The starting design was an 89-residue minibinder that laid its β-strands against loops of a fungal peptidylprolyl isomerase. The structures described here were computed, and every change in binding is a prediction, never a measurement.

Target sequence: MVNLTIEYLRHGDGVFFPKPGDAVKIHYTGKLQSGLVFDSSVERNDAFIMIIGRGRAIRGWEEAILQISLGSKVLLTVPPELAYGSRGFPPHIPPNATLLFEVELLELNGLGYTDPISTVGNGSHA

Starting binder sequence: MSEIEELVEIFEKVDEEIARKLEAGKDPFESGEIKVVTAEGEVNMTLNVFKEDPEYEEPPYKLRGKEGMLQFDEVEELLEEIEEEYLNQ

In silico complex, binder last:
Amino acid sequence: MVNLTIEYLRHGDGVFFPKPGDAVKIHYTGKLQSGLVFDSSVERNDAFIMIIGRGRAIRGWEEAILQISLGSKVLLTVPPELAYGSRGFPPHIPPNATLLFEVELLELNGLGYTDPISTVGNGSHA
Amino acid sequence: MSEIEELVEIFEKVDEEIARKLEAGKDPFESGEIKVVTAEGEVNMTLNVFKEDPEYEEPPYKLRGKEGMLQFDEVEELLEEIEEEYLNQ
Repeated sequence: MVNLTIEYLRHGDGVFFPKPGDAVKIHYTGKLQSGLVFDSSVERNDAFIMIIGRGRAIRGWEEAILQISLGSKVLLTVPPELAYGSRGFPPHIPPNATLLFEVELLELNGLGYTDPISTVGNGSHA
Repeated sequence: MSEIEELVEIFEKVDEEIARKLEAGKDPFESGEIKVVTAEGEVNMTLNVFKEDPEYEEPPYKLRGKEGMLQFDEVEELLEEIEEEYLNQ
């Protein structure tokens, strides 16, 4: 059995959780198990916005983001069955890759989370 | 020809090639880069299209652009994304 895991680096507000159809604003960094970064909104200094529940992200994201509250910062371990499977996404993701994502839920439907230490507009970094 | 019309032609050719591969019993997969010309210059994106038989439930269109890695069930959704994020700025 392959498991999606969510490890909290910082808990969010515990109140506002994304629902299908919500707009989420996220900073993330994705790595292969080797440590190679294959994608990062933090490195681009440009937070990622998407509508959750429309299948625009891999299934591991679609499942995990519904379970974290506004302001959460988590490390996701996403098995290939919930990511890019046996085909991968050449040339970026090899076959059968387990992916590691550091994900921070910055906004939910335009509502931001105020953490005195970490959150800034157009933020760079996790 | 507008940028969207060029992209439509590209995807039509990709879908035709995948259909030929399916009929021939070959791997129904196409991968490559596409270039989108914006007001700010050219943007290269990686495109993967994989249309296995009906039991394959993953979205067939996968796109990596400057805003990350996205996937789509239909080419129209992908074209809307490119238009909204890159062409209607």

On strand 4 of the binder, Met69 sat among the target's Phe38, Tyr84, Phe89 and Ile93, while Gln71 hydrogen-bonded to the target backbone from Gly55 to Ala57. Strands 2 and 3 covered the target loop from Tyr84 to His92. Binder Asp27 and Glu77 formed salt bridges with target Arg87 and Arg56, respectively.

## Mutant 1

It would seem that changing phenylalanine 29 to tryptophan, lysine 62 to valine and glutamate 77 to phenylalanine left predicted affinity far lower. The binder could not be placed reliably. Its Phe29 had rested on target Arg87 and Pro90, and its Lys62 on target Tyr84 and Phe89. Valine may have been too short, and phenylalanine could not keep the salt bridge to target Arg56.

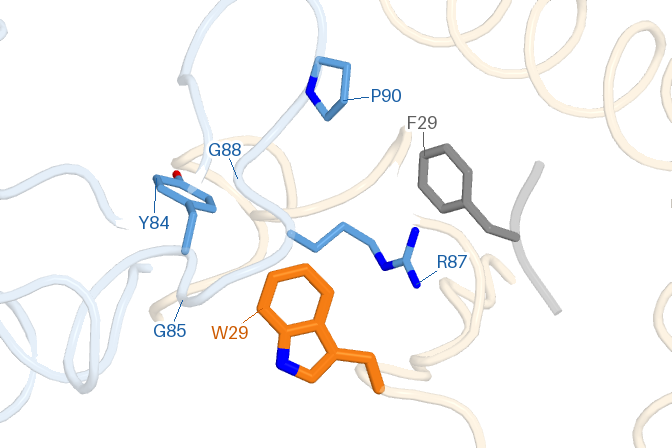
Binder phenylalanine 29 to tryptophan near target Arg87 and Pro90, with the old side chain gray, the new one orange and target residues blue. Throughout, dashed lines are the polar contacts of just the one model drawn; a bond that most other predictions lack is treated as absent in the text.

## Mutant 2

Carrying lysine 66 to glutamate, leucine 70 to isoleucine and phenylalanine 72 to methionine, the binder was predicted to bind far worse than the best design so far. No dependable complex emerged. Binder Leu70 and Phe72 had both leaned on target Arg56, with Leu70 also meeting target Phe48, so reshaping them may have spoiled the fit. Binder Lys66 had bonded to target Arg44 through its backbone.

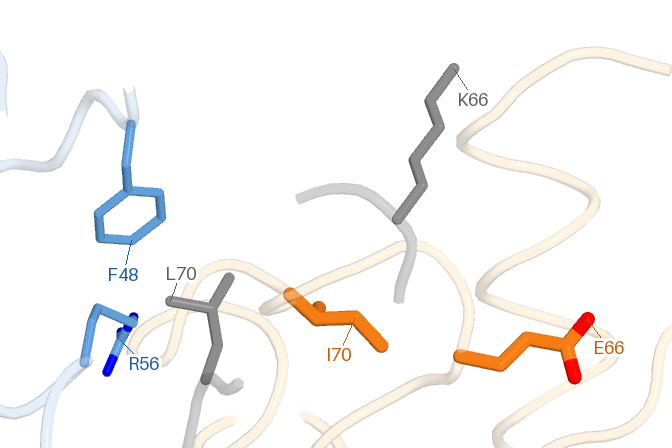
Binder leucine 70 to isoleucine and lysine 66 to glutamate, with target Phe48 and Arg56.

## Mutant 3

As far as predicted binding went, valine 36 to serine was beneficial. The strand 1 valine had made no consistent contact, and serine only grazed target Pro90. The effect was probably indirect: binder Asp27 and Phe29 left target Arg87, while binder Asp53 formed a salt bridge with it and binder Tyr56 settled against it. This became the best design so far.

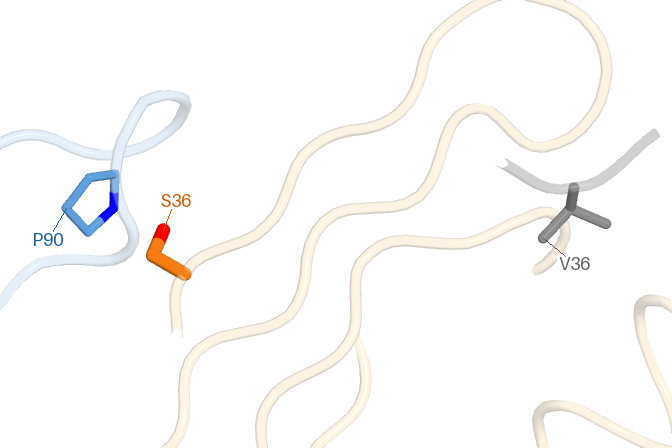
Binder valine 36 to serine, with target Pro90.

## Mutant 4

Following isoleucine 18 to valine, glutamate 67 to histidine and glutamine 71 to threonine, the modelled complex was far less stable. Its arrangement was uncertain. Binder Ile18 had been away from the interface and Glu67 near the like-charged target Asp46. Binder Gln71, with its bonds to the target backbone, seemed to have the most to lose.

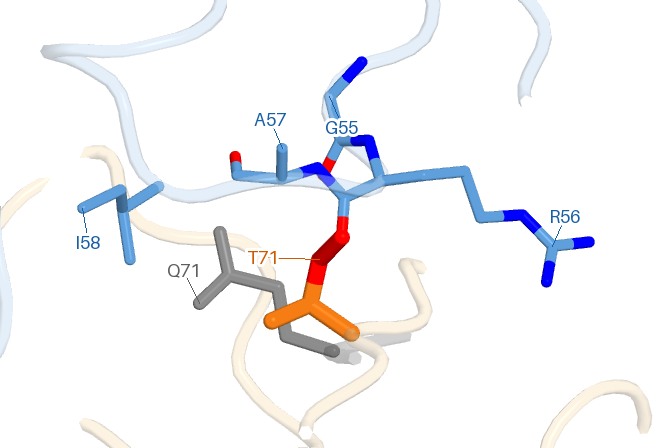
Binder glutamine 71 to threonine, with target Gly55, Arg56, Ala57 and Ile58.

## Mutant 5

It would seem that glutamine 71 to threonine alone left predicted affinity far lower. Again no trustworthy placement was found. Glutamine's amide had reached the backbone of target Gly55 and Ala57. The shorter threonine presumably could not, and in this version of the binder nothing appeared to compensate.

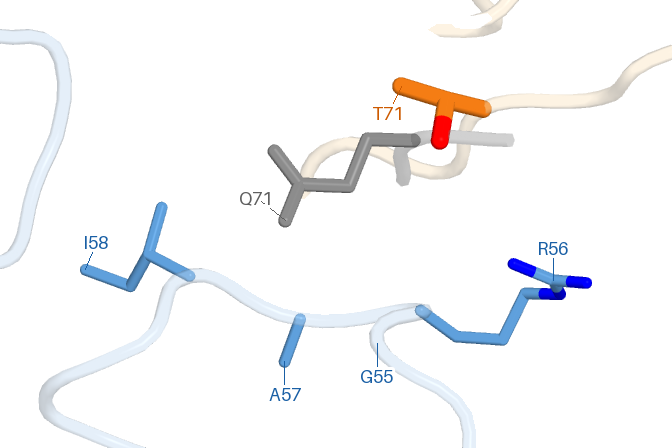
Binder glutamine 71 to threonine beside the target stretch from Gly55 to Ile58.

## Mutant 6

Carrying methionine 69 to isoleucine, the binder was predicted to bind far worse than the best design so far. Its position on the target was unresolved. Methionine had nestled among target Phe38, Asp39, Tyr84, Phe89 and Ile93. Isoleucine is also hydrophobic but shorter and branched near the backbone, suggesting that this largely aromatic pocket needed reach and flexibility.

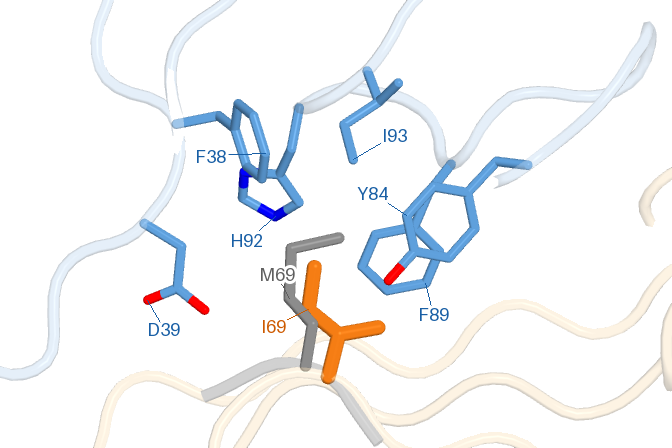
Binder methionine 69 to isoleucine, with target Phe38, Tyr84, Phe89 and Ile93.

## Mutant 7

As far as predicted binding went, the combination of glycine 25 to alanine, isoleucine 34 to aspartate and glutamate 81 to tyrosine was beneficial. None of these positions touched the target steadily before or after, so their contacts did not explain the gain. Elsewhere, binder Glu40 met target Pro91, and binder Glu58 took over from Asp53 at target Arg87, adding a backbone hydrogen bond. Binder Glu67 was no longer close to target Asp46. All three substitutions were carried forward.

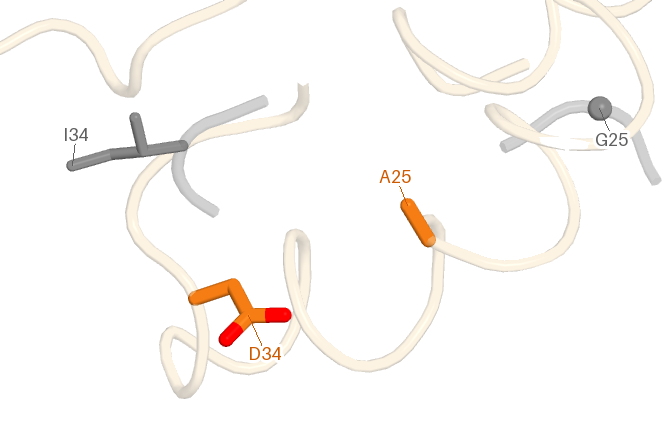
Binder glycine 25 to alanine and isoleucine 34 to aspartate, with no target residue near enough to draw.

## Mutant 8

Following leucine 63 to aspartate, arginine 64 to lysine and leucine 70 to tyrosine, the modelled complex was far less stable. No convincing fit remained. Binder Arg64 had hydrogen-bonded to target His92 and the Phe38 backbone while lying against Phe89, a network that lysine's single amine may not sustain. The new aspartate near target Phe89 or the bulkier tyrosine at target Phe48 could also have contributed.

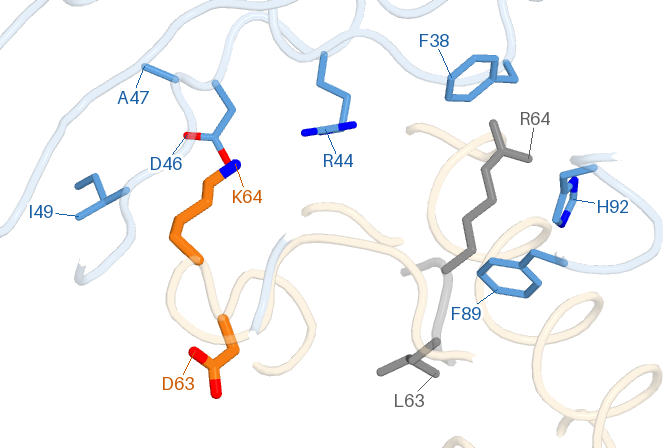
Binder arginine 64 to lysine and leucine 63 to aspartate, with target Phe38, Phe89 and His92.

## Mutant 9

It would seem that glutamate 67 to histidine left predicted affinity lower. The loop glutamate had only brushed the target, whereas histidine hydrogen-bonded to target Asp46 and, through its backbone, to target Arg44. Binder Met69 lost contact with target His92, but the contacts gave no clear reason for the decline. Added hydrogen bonds did not guarantee a better design.

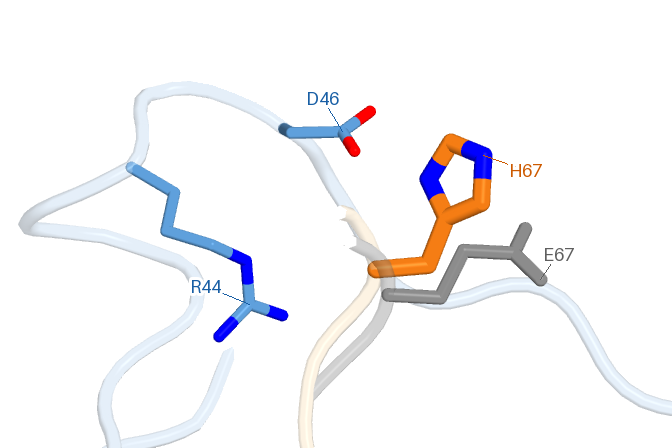
Binder glutamate 67 to histidine, with target Arg44 and Asp46.

## Mutant 10

Carrying threonine 46 to asparagine, glutamate 58 to arginine and glycine 68 to tyrosine, the binder was predicted to bind far worse than the best design so far. The docking was unreliable. Binder Thr46 had fitted against target Phe89 and hydrogen-bonded to target His92. Arginine at 58 replaced the salt-bridge partner of target Arg87 with a like charge, and tyrosine may have crowded the loop near target Asp39.

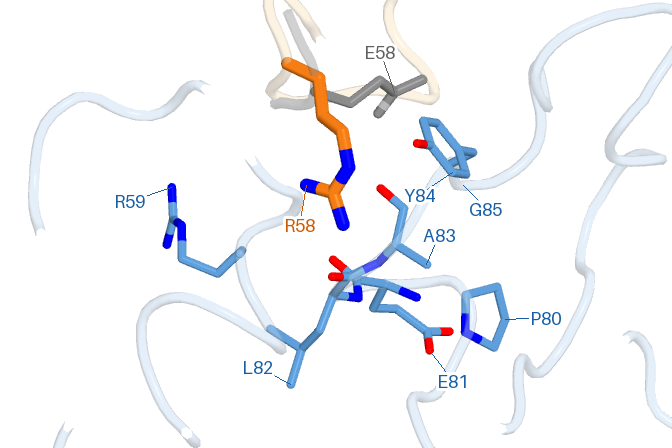
Binder glutamate 58 to arginine, with target Arg59, Ala83 and Tyr84.

## Mutant 11

As far as predicted binding went, the combination of proline 28 to alanine, phenylalanine 29 to tyrosine and glutamine 71 to threonine was about neutral. Threonine lost the bonds to target Gly55 and Ala57, but kept the backbone pairing with Arg56 and touched Tyr84. Binder Tyr81, acquired in mutant 7, now lay against target Arg56 as the Glu77 salt bridge disappeared. These contacts may explain why threonine was tolerated here, unlike in mutant 5; positions 28 and 29 stayed off the interface. The substitutions were not kept.

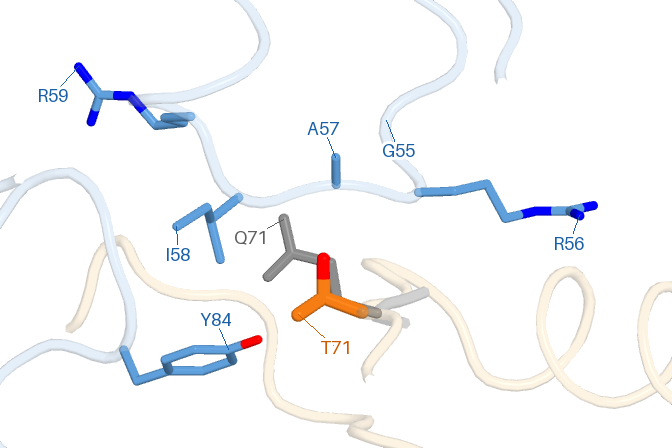
Binder glutamine 71 to threonine, with target Gly55, Arg56, Ala57 and Tyr84.

## Mutant 12

Following phenylalanine 50 to arginine, arginine 64 to lysine and methionine 69 to glutamate, the modelled complex was far less stable. No binding mode could be trusted. Binder Phe50 had lain along target Arg87, which an arginine might repel. Glutamate would have buried a charge among target Phe38, Phe89 and Ile93, and lysine again put the bond to target His92 at risk.

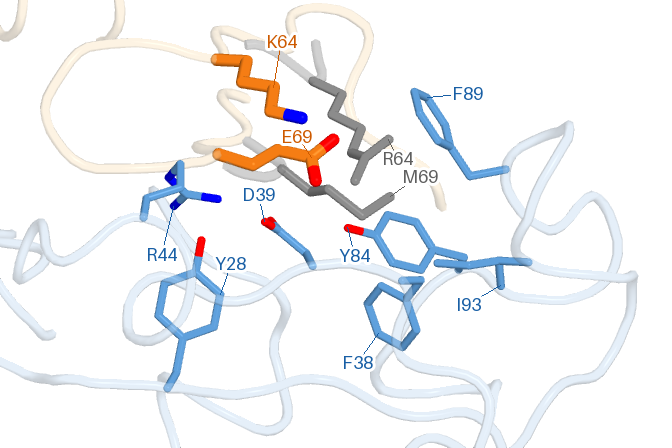
Binder methionine 69 to glutamate and arginine 64 to lysine, with target Phe38, Tyr84, Phe89 and Ile93.

## Mutant 13

It would seem that threonine 46 to proline, lysine 62 to arginine and arginine 64 to phenylalanine left predicted affinity far lower. The binder's placement was doubtful. Neither proline nor phenylalanine could supply the old side-chain hydrogen bonds to target His92, and proline tends to disrupt strands. Arginine at 62 retained a positive charge near target Arg87.

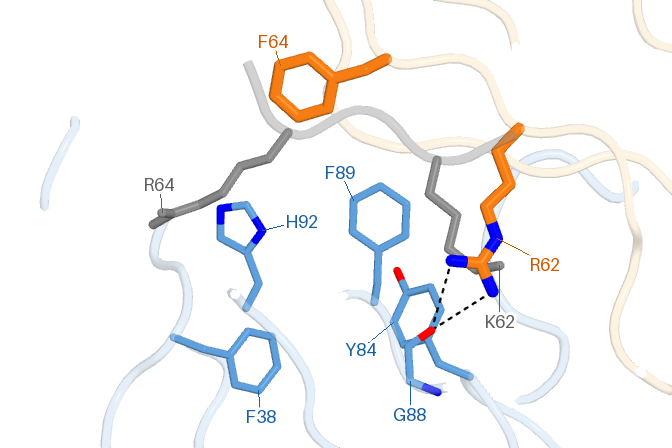
Binder lysine 62 to arginine and arginine 64 to phenylalanine, with target Tyr84, Phe89 and His92.

## Mutant 14

Carrying glutamate 58 to aspartate, glycine 68 to aspartate and glutamine 71 to glycine, the binder was predicted to bind far worse than the best design so far. No credible complex formed in the model. Glycine left no side chain to reach target Gly55 and Ala57. Aspartate at 58 may have fallen short of target Arg87, while the one at 68 added negative charge near target Asp39.

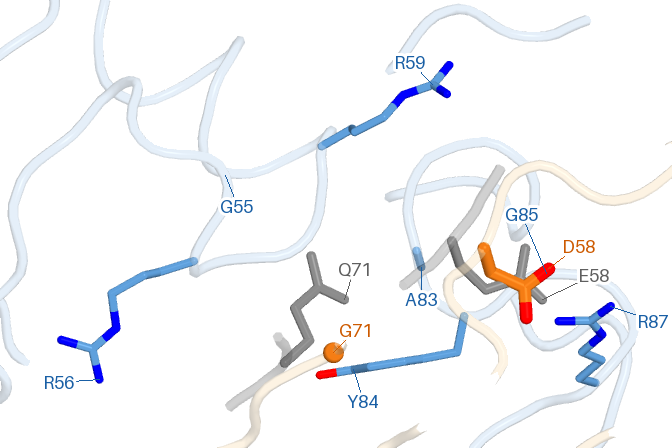
Binder glutamine 71 to glycine and glutamate 58 to aspartate, with target Gly55, Arg56 and Arg87.

## Mutant 15

As far as predicted binding went, the combination of tyrosine 56 to methionine, glutamate 67 to alanine and glutamate 77 to aspartate was detrimental. Methionine still rested on target Arg87, and alanine skimmed the surface as glutamate had. The likeliest cost was on helix 3, where the shorter aspartate lost the salt bridge to target Arg56. Binder Gln71 also lost a backbone bond to that arginine.

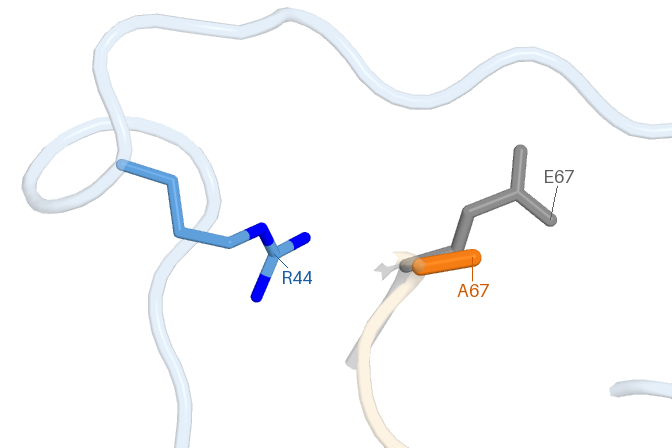
Binder glutamate 67 to alanine, with target Arg44.

## Mutant 16

Following glutamate 30 to aspartate, lysine 62 to methionine and glutamate 67 to histidine, the modelled complex was more stable. Methionine kept lysine's contacts with target Tyr84 and Phe89 without placing a positive charge near Arg87, a plausible but unisolated benefit. Binder Asp30 made no steady contact, and His67, unfavorable alone in mutant 9, touched the target only lightly. Binder Thr38 and Asn48 closed onto target Pro90. This became the best design so far.

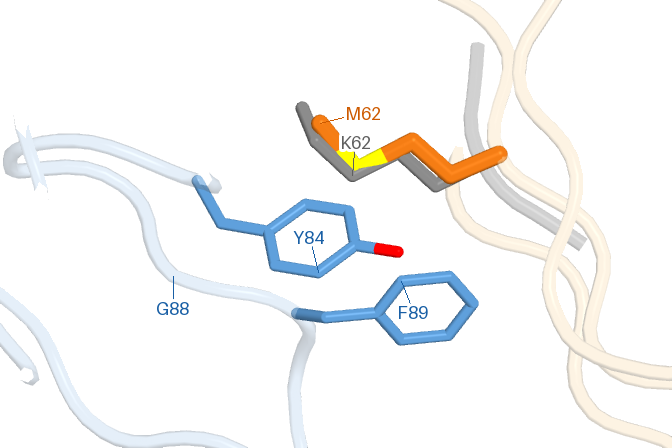
Binder lysine 62 to methionine, with target Tyr84, Gly88 and Phe89.

## Mutant 17

It would seem that glutamate 58 to aspartate, leucine 70 to lysine and glutamate 77 to arginine left predicted affinity far lower. Aspartate kept the backbone bond to target Arg87 but lost contact with Tyr84. Lysine gave up leucine's snug fit against target Phe48 and Arg56, and arginine abandoned the Arg56 salt bridge. Adding positive charges near that target arginine probably hurt.

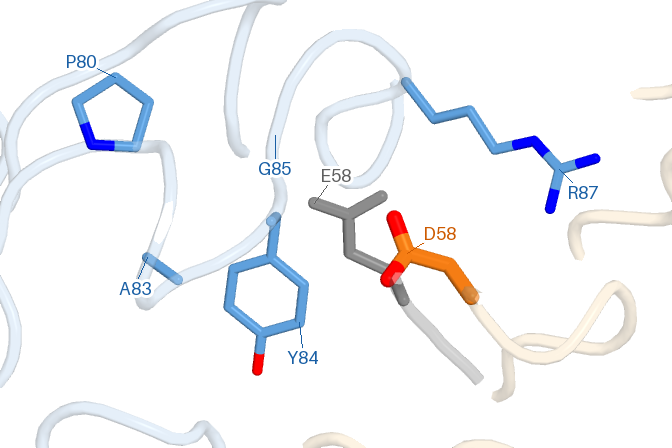
Binder glutamate 58 to aspartate, with target Tyr84 and Arg87.

## What the predictions favor

The best design overall was mutant 16, which also carried the substitutions of mutants 3 and 7. Its interface was modelled with confidence, and it was predicted to bind far better than the start.

Final binder sequence: MSEIEELVEIFEKVDEEIARKLEAAKDPFDSGEDKSVTAEGEVNMTLNVFKEDPEYEEPPYMLRGKHGMLQFDEVEELLEYIEEEYLNQ

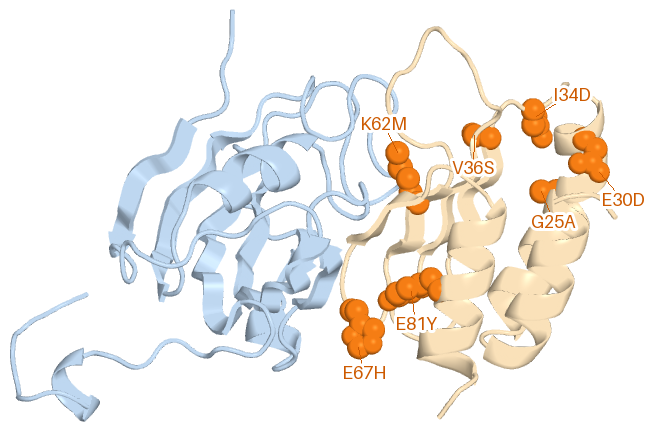
The final complex, with the target pale blue, the binder pale orange and side chains that differ from the start as orange spheres.

The predictions favored a flexible, unbranched hydrophobic side chain at binder position 69, where methionine filled the pocket of target Phe38, Tyr84, Phe89 and Ile93. Glutamine at 71 suited the target backbone at Gly55 and Ala57, with threonine tolerated in only one setting.

The other preferences rested on combined substitutions and were less certain. Binder Thr46 and Arg64 suited target Phe89 and His92, and the long, uncharged Met62 suited target Tyr84 and Phe89. The target's arginines were best met by nonpolar surfaces with an acid nearby: binder Leu70, Phe72 and Glu77 at Arg56, and binder Phe50, Tyr56 and Glu58 at Arg87. The predictions argued against adding positive charge near either arginine, shortening those glutamates, or putting branching or charge into the Met69 pocket.